Side-chain requirements for a minibinder against an HTH-type transcriptional regulator

The site on this HTH-type transcriptional regulator from Eubacteriales mixes hydrophobic side chains with charged groups and backbone in loops. A binder must cover the former while replacing the hydrogen bonds that the latter lose to displaced water. All structures and binding outcomes here were computed from modeled complexes, and none was measured.

Target sequence: MNNLKELRTERNLKQKDVALKVGITTSYYGMIESGTRVPSLAIAIKLSKCFGVSIEKIFLNTNTTRCCLKERS

Starting 88-residue binder: SSMSEEEAEEIIHEIAKELLRLQEELEDDREVVRRRVLRRIARRRGYSSARAAFRALSRRVRRMMRFLIDRHIREVRAAKAARRRAAS

The predicted pose of the binder on its target:
Amino acid sequence: MNNLKELRTERNLKQKDVALKVGITTSYYGMIESGTRVPSLAIAIKLSKCFGVSIEKIFLNTNTTRCCLKERS
Amino acid sequence: SSMSEEEAEEIIHEIAKELLRLQEELEDDREVVRRRVLRRIARRRGYSSARAAFRALSRRVRRMMRFLIDRHIREVRAAKAARRRAAS
């Protein structure tokens, strides 16, 4: 599974580069990437466009540490 | 699943876009939001009703719709709370 860190590093981008593209601080992007903060809907859409991946992947990757919600059915 | 991966991703993207429009209206009633999202899907994909659109969604898309609506409501309620503090 490609998390946000892997998606960024595969594209040879620094955190600063992604943060600039989506219009947030590098610190905020770093927290999203590490899973400390879940992005807003607006930022998730921008990240989806930036990496060319589904919005679902954006949210699931940033919520990996909260995996207890994976099987709720 | 009867729905292709690409189709599911397109619908999920459209749900997120409609929710962004609803954030400008500060709409946080879950049933109103759900109906608006489903009506948008129905219009774009040619379903006869919001109910028909919902029935056509895969379980994956339905789960993601619930998650996105939950996120939306949380964000709108936070925005309303911030406005109240600024207005007091």

The starting design, which was the initial lead, met the target through helices 1 and 4. Each mutant was built on the current lead and compared with it. Mutations always refer to the binder, and target residues are identified as such.

The first mutant was E9→G + Q23→L + R60→Y. E9 had rested on target S54, Q23 had grazed target L41, and R60 had formed a salt bridge with target E56. The takeaway was that predicted binding deteriorated sharply. No reliable complex emerged, possibly because tyrosine cannot supply the charge and glycine destabilizes helices.

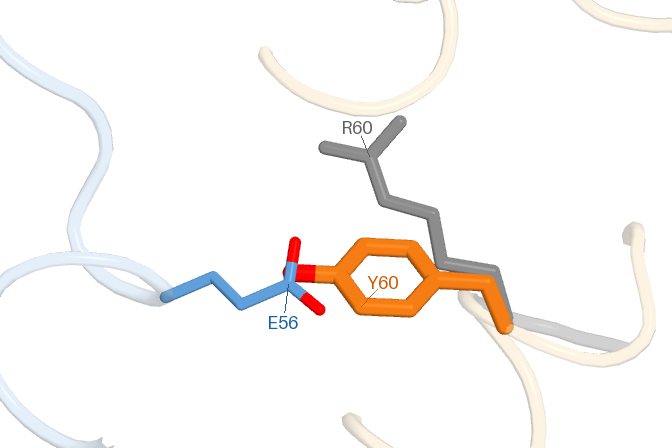
R60→Y overlaid on the lead's pose near target E56, with the old side chain gray, the new one orange and target residues blue. Here and below, any dashes link polar atoms that lie close in one sampled model; some don't hold up in repeat predictions, and the text doesn't count them.

I12→L + R71→A + H72→I + E75→Q altered light contacts with target I55, E56 and L41, along with the hydrogen bonds from R71 and E75 to the backbone of target P39 and L41. This was a large loss for predicted binding. The placement became uncertain, perhaps partly because alanine has no side-chain donor.

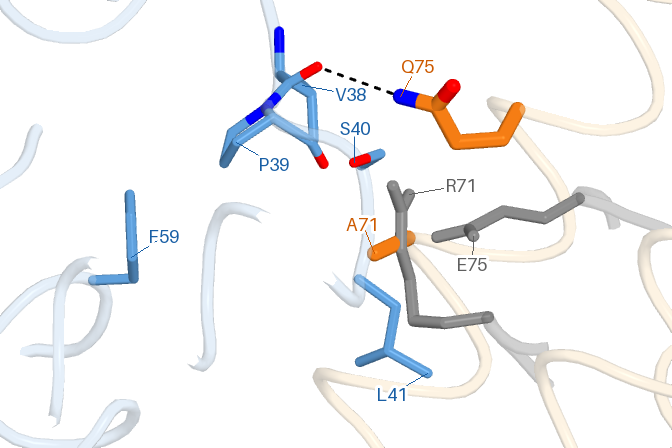
E75→Q and R71→A with target V38, P39, S40, L41 and F59.

I12→K + L20→M + Q23→R + F67→W replaced two marginal contacts, plus L20 against target L41, A42 and I45 and F67 against target F59. Under these mutations, predicted affinity fell steeply and no dependable pose remained. Added charge and bulk beside hydrophobic surface may have contributed.

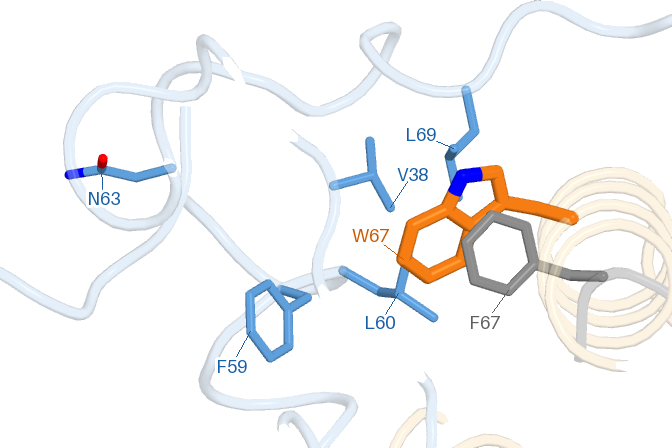
F67→W with target V38, F59, L60, N63 and L69.

In A16→V + Q23→I + R63→S + E75→D, the main contacts involved were A16 with target I45 and E75 with target S40 and L41. In short, much worse binding was predicted. The binder found no settled position; valine may have crowded the helix interface, or aspartate fallen short of the target backbone.

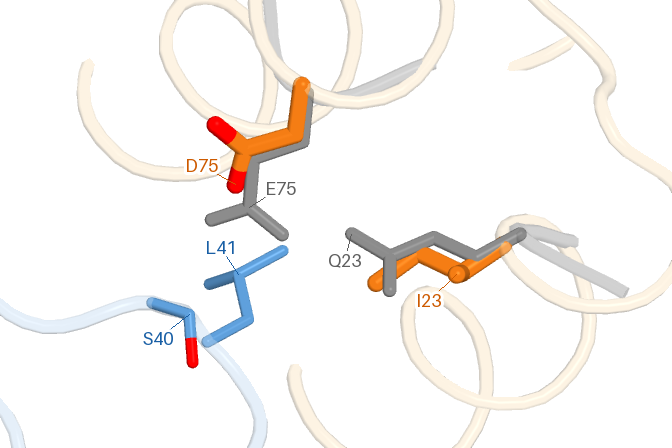
E75→D and Q23→I overlaid on the lead's pose near target S40 and L41.

E9→D + L20→I + R63→G + E75→L changed the residues facing target S54, the L41/A42/I45 patch and S40, as well as the noncontacting R63. The set appeared highly detrimental to predicted binding, leaving no trustworthy geometry. Leucine cannot accept the hydrogen bond that E75 did, which offered one explanation.

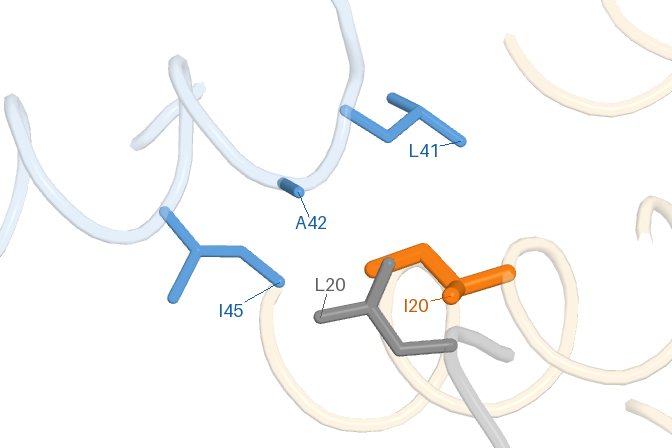
L20→I with target L41, A42 and I45.

H13→V + K17→F + M64→R replaced two residues that brushed target I45 and a methionine lying against target E56 and F59. In this mutant, the modeled interaction was greatly weakened. No credible arrangement was obtained, and the original contacts did not single out a cause.

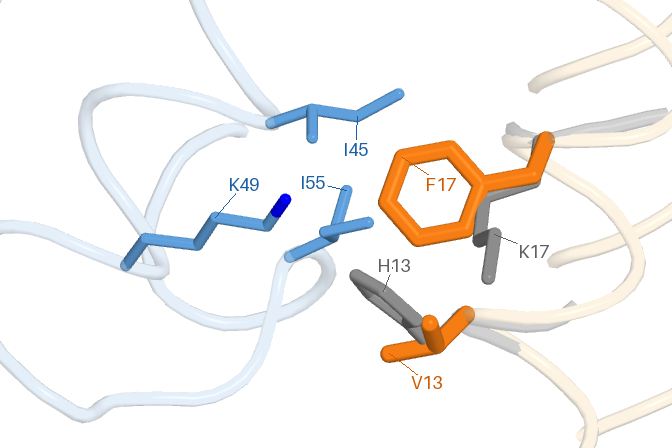
K17→F and H13→V overlaid on the lead's pose near target I45, K49 and I55.

E9→N + L20→M revisited the contacts with target S54 and the L41/A42/I45 patch. Predicted binding deteriorated severely, and the complex was unresolved. Both changes were modest, suggesting a need for the glutamate's charge and reach, the leucine's shape, or both.

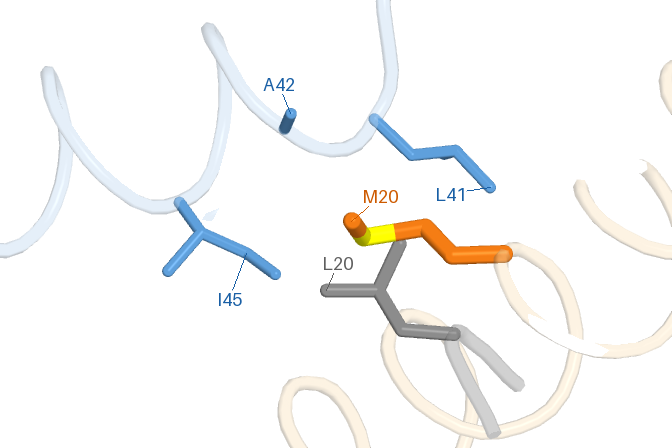
L20→M with target L41, A42 and I45.

L20→N + F67→M exchanged the leucine on that same patch and the ring against target F59. The pair amounted to a major loss for predicted binding, with no well-defined pose. Burying a polar amide against hydrocarbon was a plausible penalty.

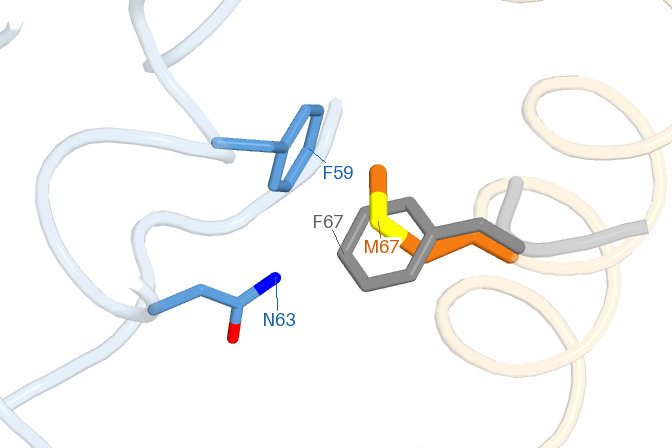
F67→M with target F59 and N63.

K17→E + R71→H replaced a lysine skimming target I45 and an arginine that touched target V38 and hydrogen-bonded to the P39 backbone. Under this pair, predicted affinity went up, and the mutant became the current lead. H71 kept the hydrogen bond and met target F59, E17 made no lasting contact, and E75 lost its packing against target L41. A compact ring may have held the bond at less cost in flexibility, although neither mutation was tested alone.

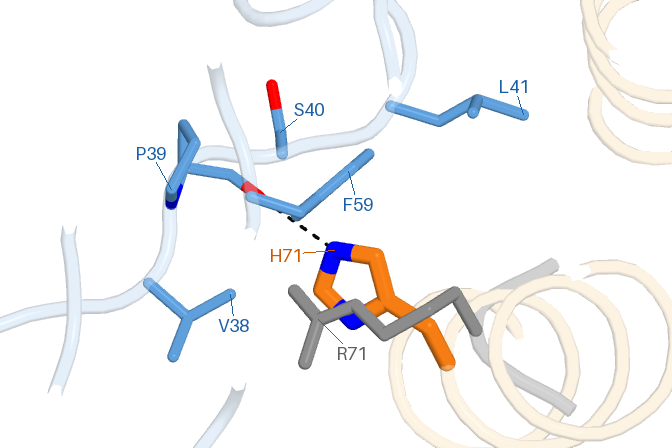
R71→H with target V38, P39, S40, L41 and F59.

Next came Q23→I + R66→T + F67→V + E75→R. In the current lead, Q23 touched target L41, R66 was free, F67 lay against target F59, T65 and L69, and E75 bonded to the target L41 backbone. The prediction, briefly, was far worse binding, without a reliable placement. Arginine would put a donor where an acceptor had been, and valine would cover less surface.

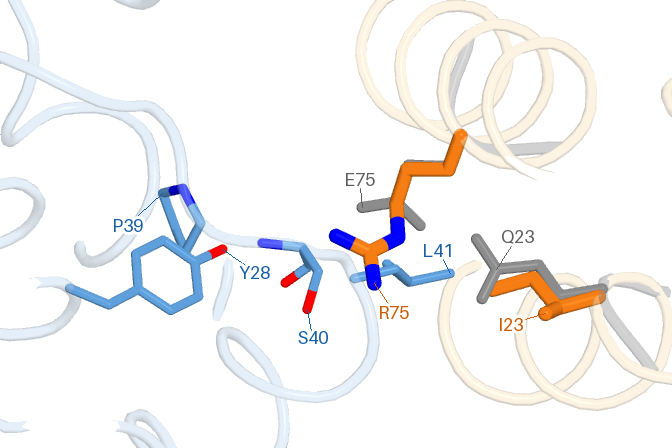
E75→R and Q23→I overlaid on the lead's pose near target Y28, P39, S40 and L41.

E24→K + L26→V + D28→E involved the end of helix 1 and the following loop, where none of the three residues held a target contact. It appeared inconsequential for predicted binding and was not retained. The replacements also stayed clear of the target, which probably explained the tolerance.

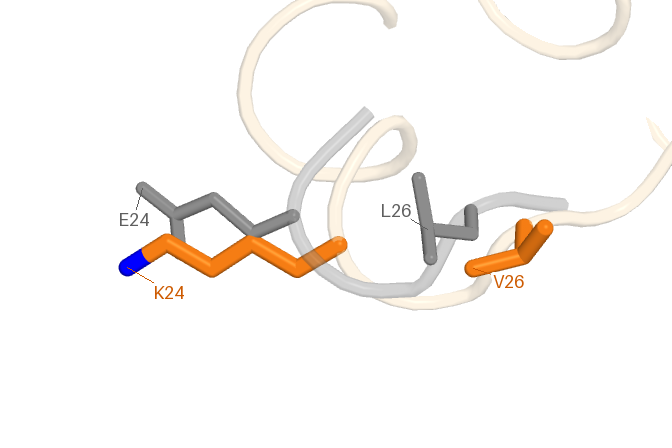
E24→K and L26→V, with no target residue close enough to be drawn.

A16→Q + L19→V + M64→R + R66→W affected A16 against target I45, L19 near target L41, M64 against target E56, F59 and L69, and the free R66. Here the modeled interaction was much weakened, and its geometry was indeterminate. As with valine earlier, a larger residue at position 16 may have lacked room.

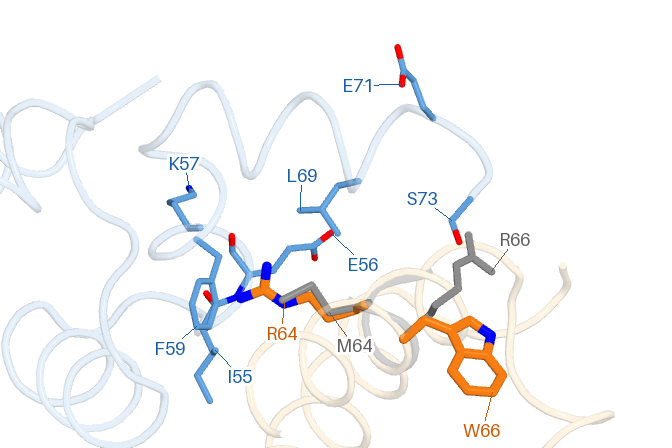
M64→R and R66→W overlaid on the lead's pose near target E56, F59 and L69.

M64→K + F67→L replaced two side chains that both contacted target F59 and L69. The result was a marked deterioration in predicted binding, with no convincing complex. Changing both may have stripped that surface of hydrophobic cover without compensation elsewhere.

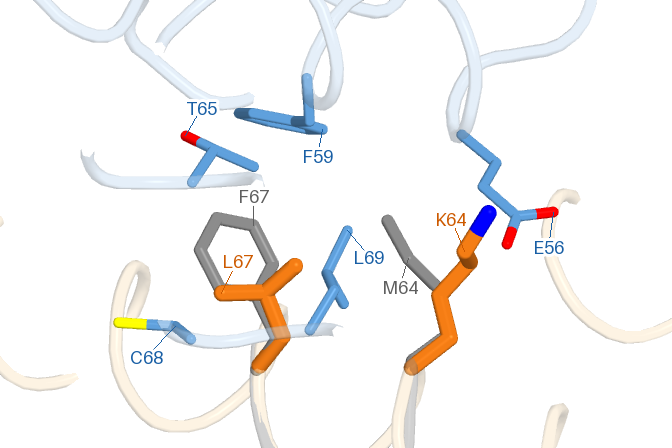
F67→L and M64→K overlaid on the lead's pose near target E56, F59, T65, C68 and L69.

L19→A + F67→I altered a faint contact with target L41 and the ring against target F59, T65 and L69. This counted as a loss for predicted binding. A19 still grazed target L41, but I67 made no persistent contact and M64 lost target L69. A new salt bridge between E17 and target K49 apparently did not offset the missing packing.

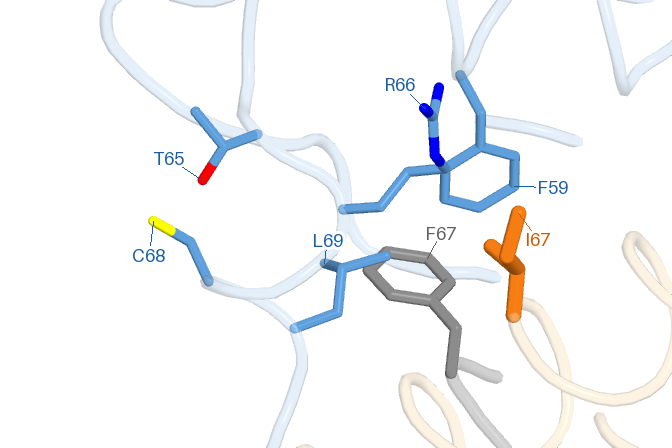
F67→I with target F59, T65, R66, C68 and L69.

E9→V + L19→M + R60→A + R63→L changed the contact with target S54, the salt bridge to target E56, and slight contacts with target L41 and L69. Under these mutations, predicted affinity dropped heavily and the pose was uncertain. As in the first mutant, removing both E9 and R60 may have left this polar region without partners.

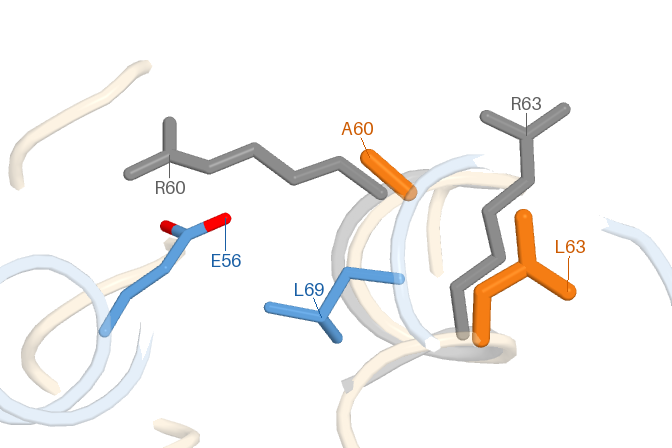
R60→A and R63→L overlaid on the lead's pose near target E56 and L69.

In H13→Q + M64→K + H72→F, H13 had rested on target I55, M64 on target E56, F59 and L69, and H72 on nothing consistently. In short, better binding was predicted, and this became the current lead. The pose shifted. Q13 hydrogen-bonded to target S48 and the I55 backbone, K64 formed a salt bridge with target E56 and touched L60, and F72 brushed target L41. E9 gained a hydrogen bond to target S54 and contact with K57, and A16 reached target I55, while F67 and L68 left target F59 and F67 also left L69. New polar bonds seemingly outweighed the lost packing. Since M64→K had fared badly beside F67→L, its value probably depended on the accompanying residues.

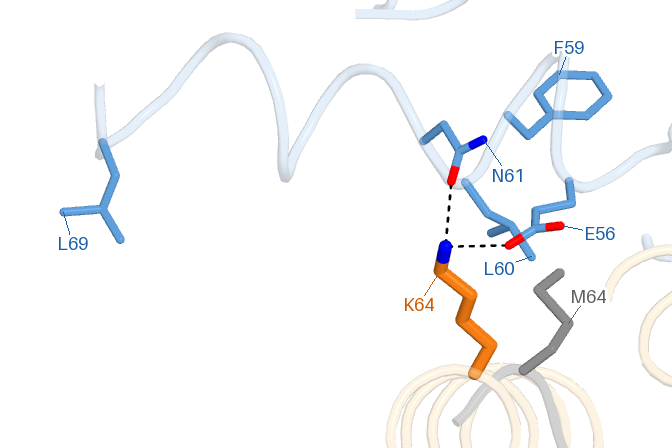
M64→K with target E56, F59, L60, N61 and L69.

E18→Y + E24→K + L26→V + F67→L replaced three noncontacting residues and F67, which now lay against target L60. The combination appeared beneficial to predicted binding and became the current lead. L67 met target C67, H71 gained target L69, and the other three mutated positions stayed off the target. K64 lost packing against target E56 but kept the salt bridge, while E9 moved near that residue's like charge. Leucine may have suited the shifted pose better than the earlier one, although an indirect effect of the other mutations remained possible.

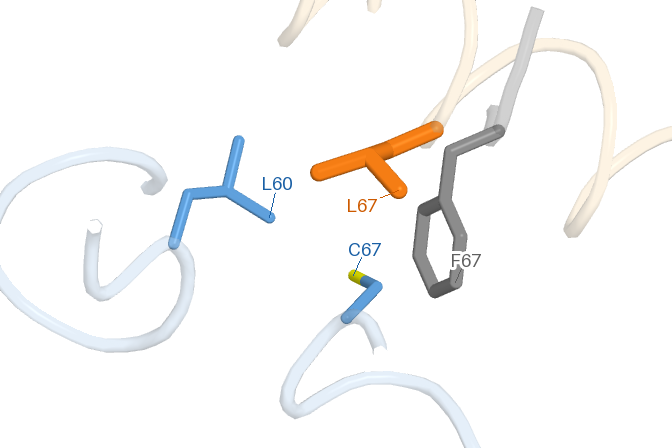
F67→L with target L60 and C67.

L20→K + R74→E replaced the leucine against target A42 and I45 and an arginine skirting target L69 and K70. In this mutant, the modeled interaction was drastically weakened, and no reliable pose survived. Placing a charge on the hydrophobic patch was the likeliest cause.

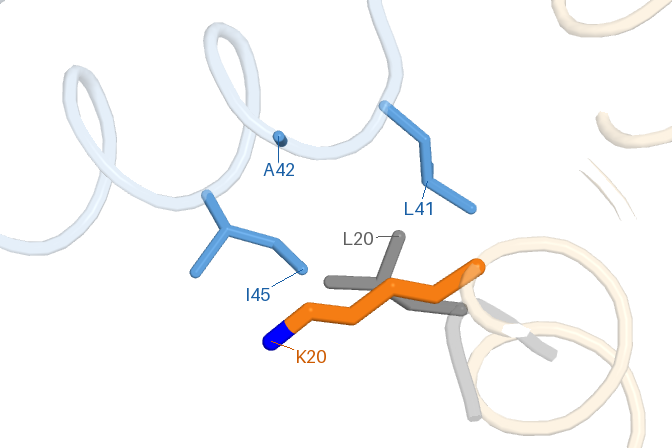
L20→K with target L41, A42 and I45.

The best design carried H13→Q + K17→E + E18→Y + E24→K + L26→V + M64→K + F67→L + R71→H + H72→F. It was predicted to bind far better than the start, with a confidently modeled interface.

Final sequence: SSMSEEEAEEIIQEIAEYLLRLQKEVEDDREVVRRRVLRRIARRRGYSSARAAFRALSRRVRRKMRLLIDHFIREVRAAKAARRRAAS

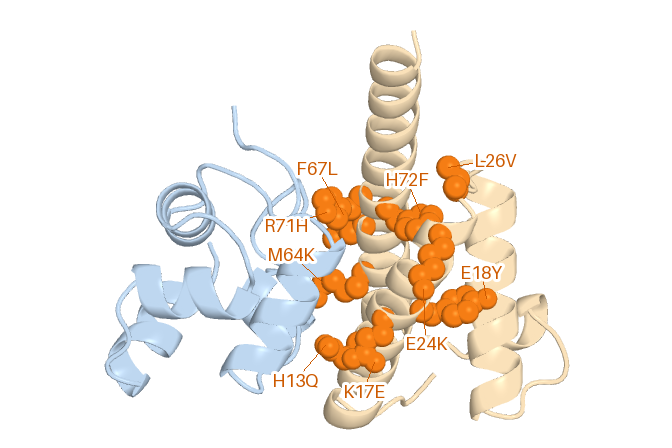
The final complex, with the target pale blue, the binder pale orange and side chains that differ from the start as orange spheres.

Overall, the predictions favored a hydrophobic center surrounded by matched polar groups. On helix 1, that meant a small A16 against target I45 and I55, L20 against target A42 and I45, a Q13 amide bonding to target S48 and I55, and an acidic E9 meeting target S54 and K57. On helix 4, it meant positive R60 and K64 at target E56, leucines at 67 and 68 against target C67 and L60, and H71 and E75 bonding to the backbone of target P39, L69 and L41.

The predictions disfavored mutants that enlarged A16, replaced E9, L20, R60 or E75, or put arginine at 64, although each such change came with others. Positions 24, 26 and 28 tolerated substitution. Lysine at 64 and leucine at 67 were favored only alongside Q13 and F72 in the shifted pose, which argued against transferring them without that context.